# Substitutions in a nanobody modelled against an actinomycete YlxR domain-containing protein

The surface covered by the binder, a nanobody (VHH), comprised two helices and the adjoining strands and loops of a YlxR domain-containing protein from Actinomycetes. It presented nonpolar side chains among arginines and acidic residues.

Target sequence: MRTCIGCRKRESAVDLLRIVARDRDAGDGSRIVVVVPDPRRRLPGRGAWLHPLSACLSQAVRRRAFGRALRVSGHLDISALEQYLENRHEHS

Starting nanobody: QLQLVESGGGLVQAGGSLRLSCTASGSYYHMGWFRQGPGKEREFVAYIYLKYGVTYYADSVKGRFTISRDNAKNTLYLQMNSLKSEDTAVYYCAAVELRGTGNLVWGKGTRVTVSS

All structures and binding outcomes were computed, and none was measured. Numbering is sequential along each chain and follows no antibody scheme. Target residues are marked as such, and all others belong to the binder. Each variant was made from, and compared with, the best design so far, initially the starting nanobody.

Variant 1 had glutamine in place of Tyr29 and asparagine in place of both Tyr47 and Arg99. Tyr29 had lain against target Ser79, Glu82 and Gln83 and hydrogen-bonded to target Glu86. Tyr47 had touched target His75, and Arg99 had grazed target Gln83. This form was predicted to grip the target less tightly and was discarded. It could not be placed reliably, possibly because two aromatic contact surfaces had been removed.

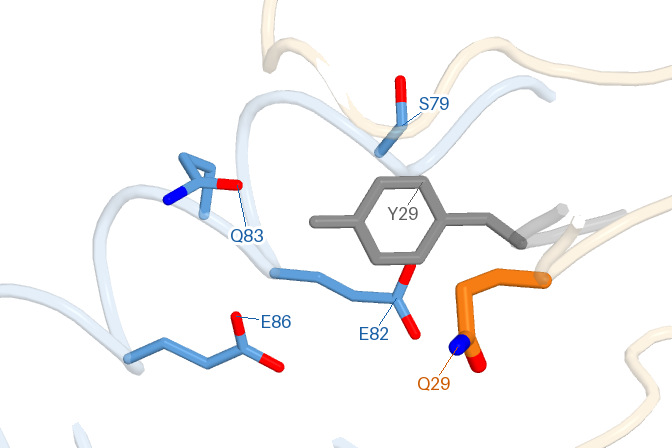
Glutamine (orange) in place of Tyr29 (gray), with target Ser79, Glu82, Gln83 and Glu86 (blue). Throughout, dashed lines are the polar contacts of just the one model drawn; the discussion ignores those that don't recur across predictions.

Variant 2 carried aspartate in place of both Leu98 and Gly102, and histidine in place of Leu104. Leu98 had lacked a stable partner, Gly102 had made a backbone hydrogen bond to target Arg24, and Leu104 had touched target Ile32. Relative to the best design so far, it was expected to bind worse and was dropped. Asp102 formed a salt bridge with target Arg24, His104 touched target Ile32 and Asp77, and Asp98 stayed unengaged. These contacts did not explain the decline.

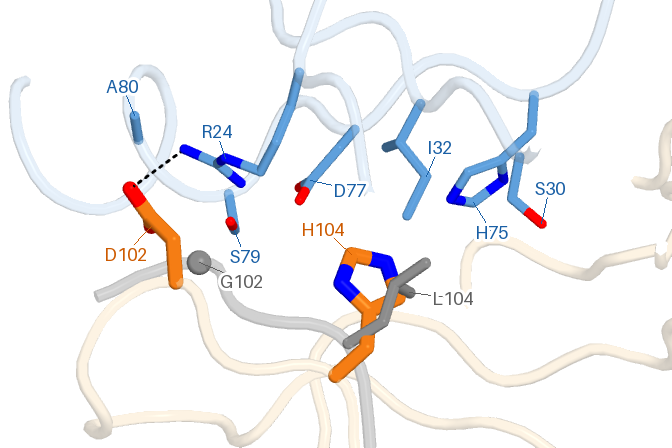
Aspartate in place of Gly102 and histidine in place of Leu104, with target Arg24, Ile32 and Asp77.

Variant 3 introduced glutamine in place of both Val54 and Tyr56, and leucine in place of Thr101, which had no persistent contact. Val54 had rested on target Val61 and Arg62, while Tyr56 had touched target Arg64 and hydrogen-bonded to the backbone of target Val61. The binder was now predicted to bind less readily, and the substitutions were rejected. No dependable binding geometry emerged. Flexible, polar glutamines may have covered target Val61 poorly.

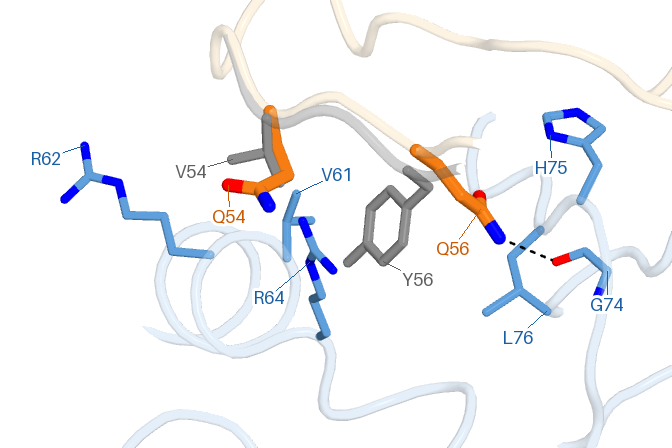
Glutamine in place of Val54 and Tyr56, with target Val61, Arg62 and Arg64.

Variant 4 had tryptophan in place of Val54, glutamate in place of Tyr56 and valine in place of Leu104. The first two positions had covered target Val61, Arg62 and Arg64, and the third target Ile32. Its computed grip was far weaker, and it was set aside. The complex could not be modelled with confidence. Crowding by the bulky tryptophan was one possible cause, although no substitution was tested alone.

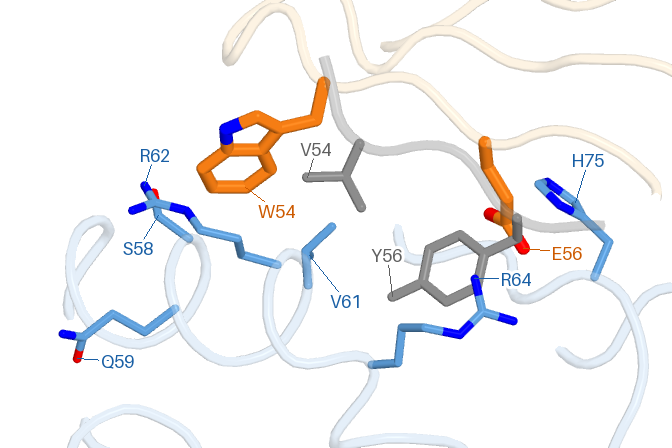
Tryptophan in place of Val54 and glutamate in place of Tyr56, with target Val61, Arg62, Arg64 and His75.

Variant 5 combined asparagine in place of His30, arginine in place of Leu98 and valine in place of Thr101. Only His30 had been steadily engaged, touching target Asp77, Ile78 and Ser79 and hydrogen-bonding to target Glu82. The variant was predicted to bind far better and became the best design so far. Asn30 kept that hydrogen bond, Arg98 formed a salt bridge with target Glu86, and Val101 had no lasting contact. Elsewhere, Lys51 gained a hydrogen bond to target Ser54. Pairing a positive charge with the acidic helix plausibly contributed.

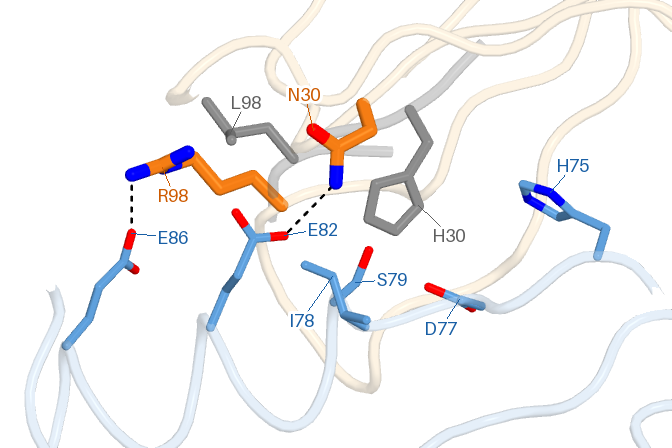
Asparagine in place of His30 and arginine in place of Leu98, with target Asp77, Glu82 and Glu86.

Variant 6 had phenylalanine in place of Tyr52, asparagine in place of Gly100 and aspartate in place of Gly102. Tyr52 had covered target Leu57, Ser58 and Val61, and the three residues had made backbone hydrogen bonds to target Arg62, Gln83 and Arg24, respectively. The binder was now expected to bind more readily, and all three substitutions were carried forward. Phe52 preserved the tyrosine's contacts, Asn100 had no steady partner, and Asp102 added a salt bridge with target Arg22. Arg98 and Val101 gained backbone hydrogen bonds to target Gln83 and Arg24, respectively, suggesting a better-seated loop.

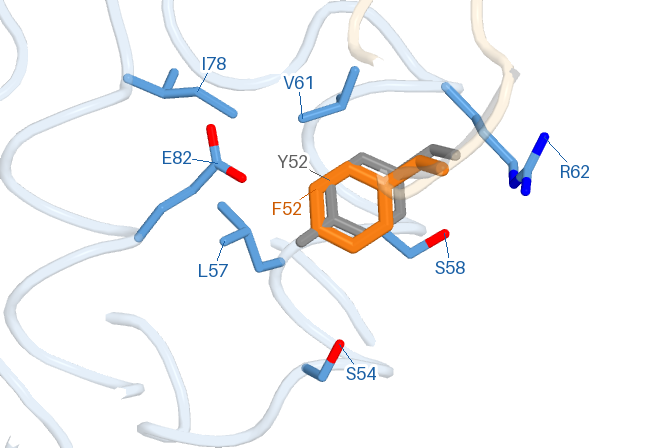
Phenylalanine in place of Tyr52, with target Leu57, Ser58, Val61 and Arg62.

Variant 7 carried arginine in place of Lys51 and threonine in place of both Val54 and Val101. Lys51 had only brushed target Ser54 and Glu82. Val54 had touched target Val61 and Arg62, and Val101 target Arg24, Ser79, Ala80 and Gln83. This form gripped less tightly in the prediction and was not kept. Arg51 hydrogen-bonded to target Ser54 and Thr101 retained the valine's contacts, but Thr54 and Phe52 both lost contact with target Arg62. Threonine resembles valine in shape, so its polarity may have been the drawback.

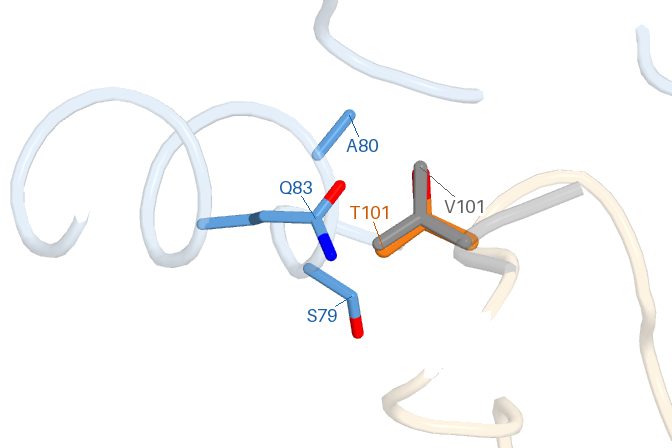
Threonine in place of Val101, with target Ser79, Ala80 and Gln83.

Variant 8 repeated threonine in place of Val54 and Val101, each of which had rested on a target helix, with phenylalanine in place of Leu104, which had touched target Arg24. Relative to the best design so far, predicted binding was worse, and it was discarded. Phe104 lay against target Ile32 and Asp77, Thr101 lost the backbone hydrogen bond to target Arg24, and Thr54 again missed target Arg62. The recurrence suggested that at least one of the valines mattered.

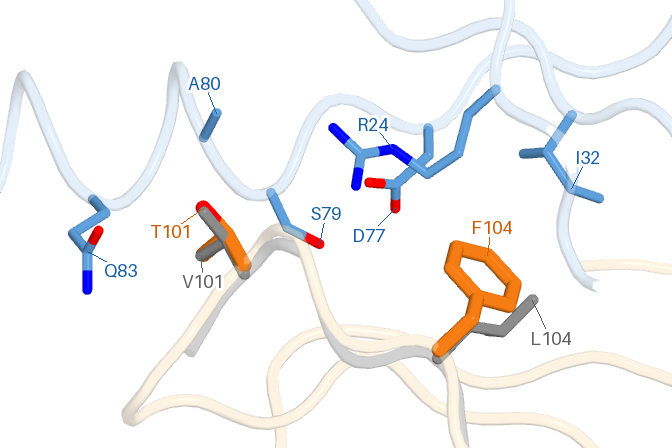
Threonine in place of Val101 and phenylalanine in place of Leu104, with target Arg24, Ile32, Asp77 and Ala80.

Variant 9 had histidine in place of Asn30, methionine in place of Phe52 and serine in place of Val101. Asn30 had bonded to target Glu82, Phe52 had covered the helix around target Val61, and Val101 the patch around target Ala80. The binder was now computed to bind less readily, and the variant was dropped. His30 bonded to target Asp77 and Ser79 instead, Met52 lacked the backbone hydrogen bond to target Arg62, and Ser101 bonded to target Gln83. The new polar contacts apparently did not compensate for those lost.

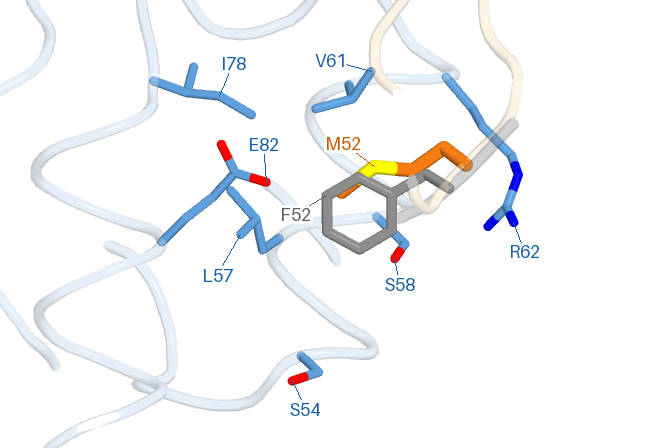
Methionine in place of Phe52, with target Leu57, Ser58, Val61 and Arg62.

Variant 10 introduced glycine in place of Tyr29, phenylalanine in place of Arg98 and lysine in place of Leu104. Tyr29 and Arg98 had both engaged target Gln83 and Glu86, and Leu104 had touched target Arg24. This form was predicted to grip far less tightly and was rejected. Its position on the target was uncertain. Removing both partners of target Glu86, including the tyrosine's broad ring, was a likely cause.

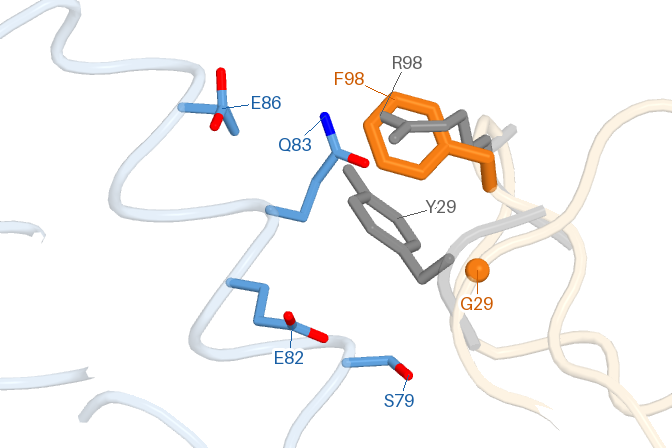
Glycine in place of Tyr29 and phenylalanine in place of Arg98, with target Glu82, Gln83 and Glu86.

Variant 11 had isoleucine in place of Tyr29, phenylalanine in place of Asn30 and arginine in place of Asp102. The old side chains had bonded to target Glu86, Glu82 and Arg22, respectively. Compared with the best design so far, it was expected to bind far worse and was set aside. No reliable complex was obtained. Isoleucine and phenylalanine side chains cannot donate hydrogen bonds, which may have left the target glutamates poorly satisfied.

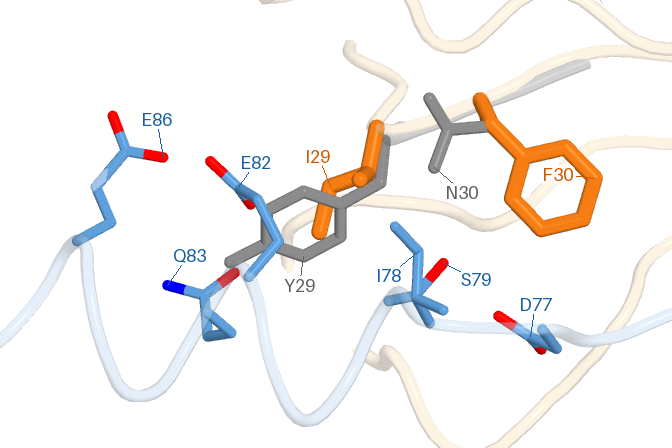
Isoleucine in place of Tyr29 and phenylalanine in place of Asn30, with target Ser79, Glu82 and Glu86.

Variant 12 combined valine in place of Leu50, glutamate in place of Tyr56 and serine in place of Asp102. Leu50 had no regular contact, Tyr56 had engaged target Val61 and Arg64, and Asp102 target Arg22 and Arg24. The binder was now predicted to bind more readily and became the best design so far. Glu56 hydrogen-bonded to target His75, Ser102 kept only the backbone bond to target Arg24, and Val50 remained unengaged. The new hydrogen bond may have helped, and Glu56 alone was unlikely to explain variant 4.

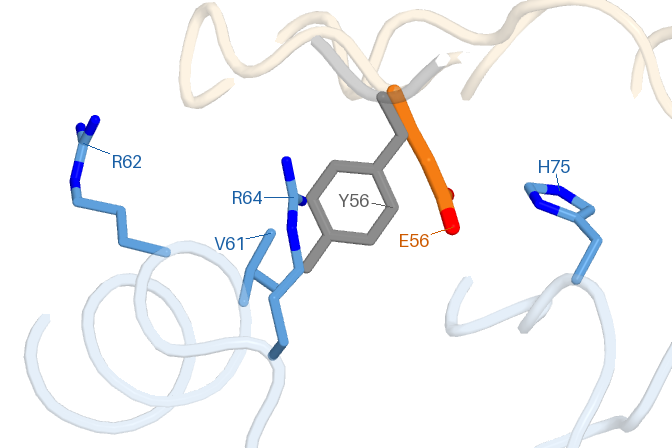
Glutamate in place of Tyr56, with target Val61, Arg64 and His75.

Variant 13 carried leucine in place of Tyr49, proline in place of Val101 and phenylalanine in place of Leu104. Tyr49 had touched target Val61 and Ile78 and hydrogen-bonded to the backbone of target Leu76, while the other two had both contacted target Arg24. Its modelled grip was weaker, and it was not kept. Leu49 and Pro101 preserved the packing but lost the hydrogen bonds to target Leu76 and Arg24, while Phe104 added target Ile32 and Asp77. Loss of the tyrosine hydroxyl and the backbone NH, which proline lacks, offered a plausible explanation.

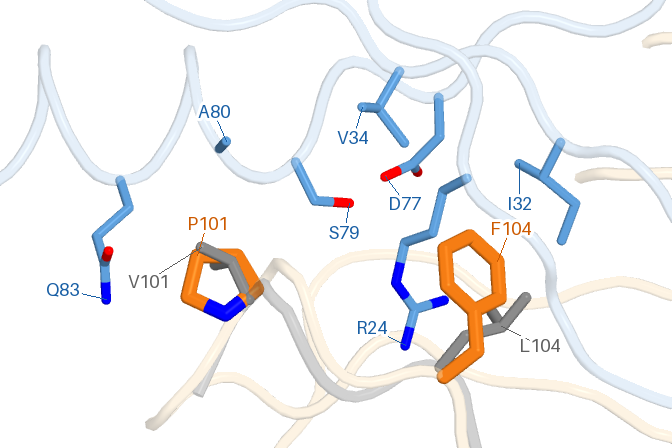
Proline in place of Val101 and phenylalanine in place of Leu104, with target Arg24, Ile32, Asp77 and Ala80.

Variant 14 had tyrosine in place of both Phe52 and Glu56, and phenylalanine in place of Leu104. These had contacted the helix around target Val61, target His75 and target Arg24, respectively. Relative to the best design so far, it was predicted to bind worse and was discarded. Tyr52 kept the same contacts, whereas Tyr56 switched to target Arg64 and Phe104 to target Ile32. Phe34 lost its contacts with target Ser30 and Ile32. This pointed tentatively to positions 56 and 104.

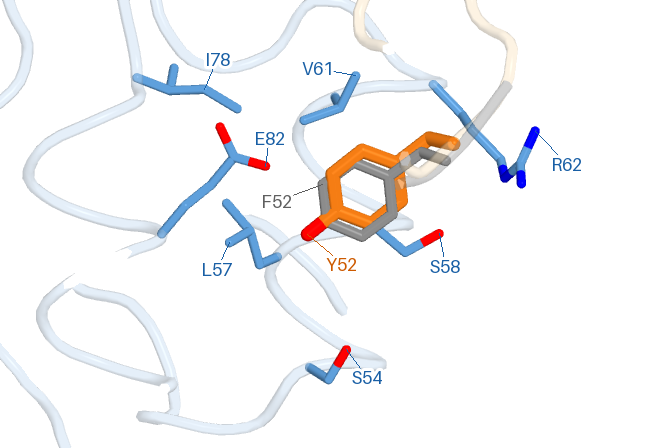
Tyrosine in place of Phe52, with target Leu57, Ser58, Val61 and Arg62.

Variant 15 introduced tryptophan in place of Tyr29, aspartate in place of Tyr47 and glutamate in place of Tyr49. Tyr29 had lain along the target's acidic helix, Tyr47 against target His75, and Tyr49 against target Val61 and Ile78. The binder was now expected to bind far less readily, and the variant was rejected. It had no trustworthy placement. Charge beside nonpolar target residues may have been costly, as may the larger ring at position 29.

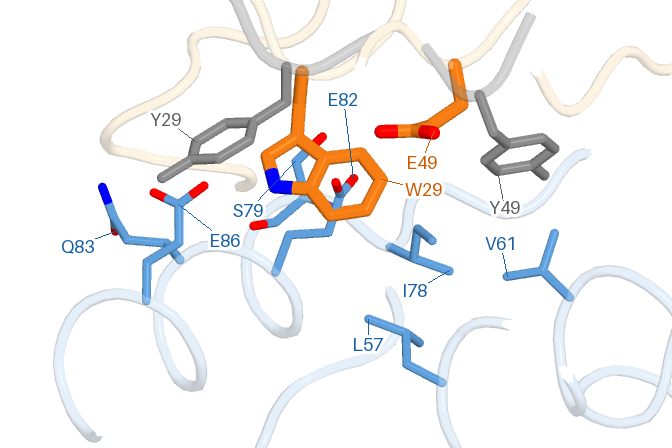
Tryptophan in place of Tyr29 and glutamate in place of Tyr49, overlaid on the earlier design's pose, with target Val61, Ile78, Glu82 and Glu86.

Variant 16 had leucine in place of Tyr49, aspartate in place of Glu97 and phenylalanine in place of Leu104. Tyr49 had engaged target Val61, Leu76 and Ile78, Leu104 target Arg24, and Glu97 nothing consistently. This form was computed to grip less tightly and was dropped. Leu49 reached only target Ile78, Phe104 added target Ile32, and Asp97 stayed unengaged. Loss of the hydrogen bond to target Leu76 was again a candidate cause, but Leu49 was never tested apart from Phe104.

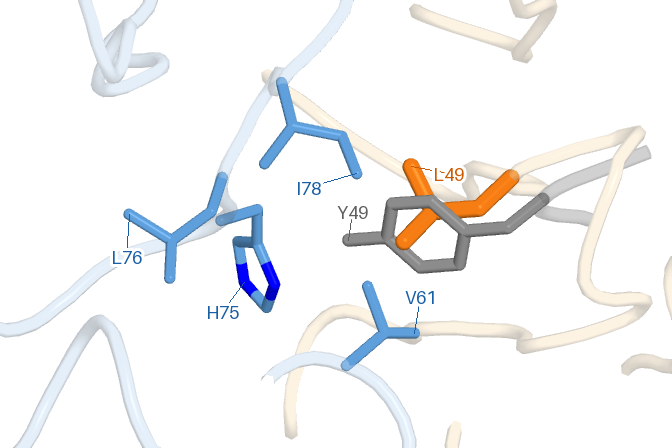
Leucine in place of Tyr49, with target Val61, Leu76 and Ile78.

Variant 17 carried glutamine in place of Thr55, tyrosine in place of Arg98 and arginine in place of Ser102. Thr55 had skimmed target Arg64, Arg98 had bonded to target Gln83 and Glu86, and Ser102 to target Arg24. Predicted binding was about the same, and the best design so far was retained. Tyr98 lay against target Glu86 and hydrogen-bonded to it, while Gln55 and Arg102 made backbone hydrogen bonds to target Arg64 and Arg24, respectively. These contacts, with a new salt bridge from Arg99 to target Glu90, may have offset the loss of Arg98.

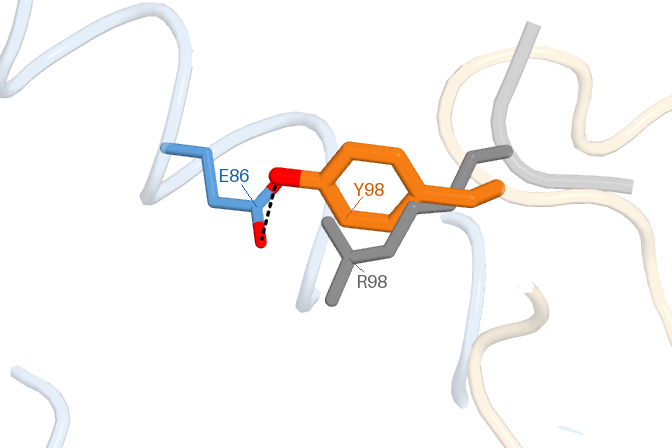
Tyrosine in place of Arg98, with target Glu86.

Variant 18 had phenylalanine in place of Tyr47, aspartate in place of Glu56 and lysine in place of Leu104. The first two had contacted target His75, and the third target Arg24. The binder was now predicted to bind less readily, and the substitutions were not kept. Phe47 still touched target His75, but Asp56 formed a salt bridge with target Arg64 instead, and Lys104 made only glancing contacts. Aspartate may have been too short to reach the histidine, and target Arg24 may have repelled the lysine.

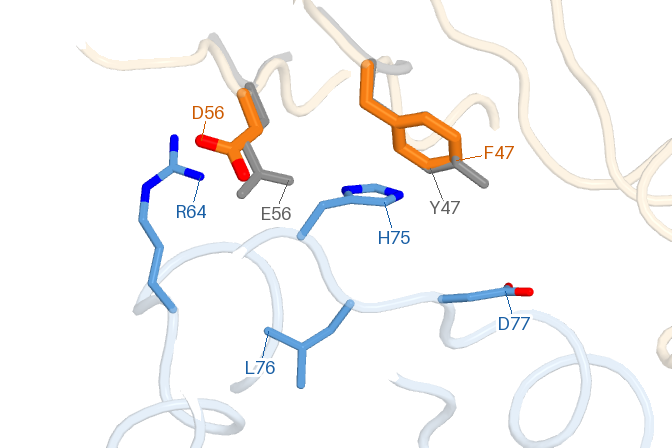
Aspartate in place of Glu56 and phenylalanine in place of Tyr47, with target Arg64 and His75.

The best design overall was variant 12, which had a confidently modelled interface and was predicted to bind far better than the starting nanobody. It differed from the start by Asn30, Val50, Phe52, Glu56, Arg98, Asn100, Val101 and Ser102.

Final sequence: QLQLVESGGGLVQAGGSLRLSCTASGSYYNMGWFRQGPGKEREFVAYIYVKFGVTEYADSVKGRFTISRDNAKNTLYLQMNSLKSEDTAVYYCAAVERRNVSNLVWGKGTRVTVSS

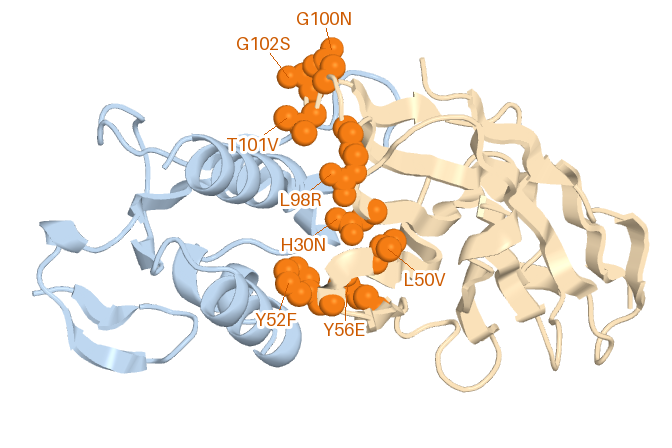
The final complex, with the target pale blue, the binder pale orange and the side chains that differ from the start as orange spheres.

Along the target's acidic helix, the predictions favored hydrogen-bond donors: Asn30 facing target Glu82, and Tyr29 and Arg98 facing target Glu86. Tyrosine was tolerated at position 98 in one combination. Nearby, they favored valine at position 101, lying against target Ser79, Ala80 and Gln83 with its backbone bonded to target Arg24. Around target Val61 they favored aromatic and compact nonpolar side chains, namely Tyr49, Phe52 and Val54, with Tyr49 also bonding to the backbone of target Leu76. Target His75 was best served by Tyr47 and Glu56. Position 102 was more permissive, probably because its backbone bond to target Arg24 persisted with several side chains.

The predictions disfavored replacing Tyr29 or Tyr49, placing polar or bulky residues at position 54, and exchanging Val101 for a polar residue or proline. Every variant that replaced Leu104 also fared worse, even when it added contacts. Because substitutions always came in threes, each of these preferences remained an inference from combined changes.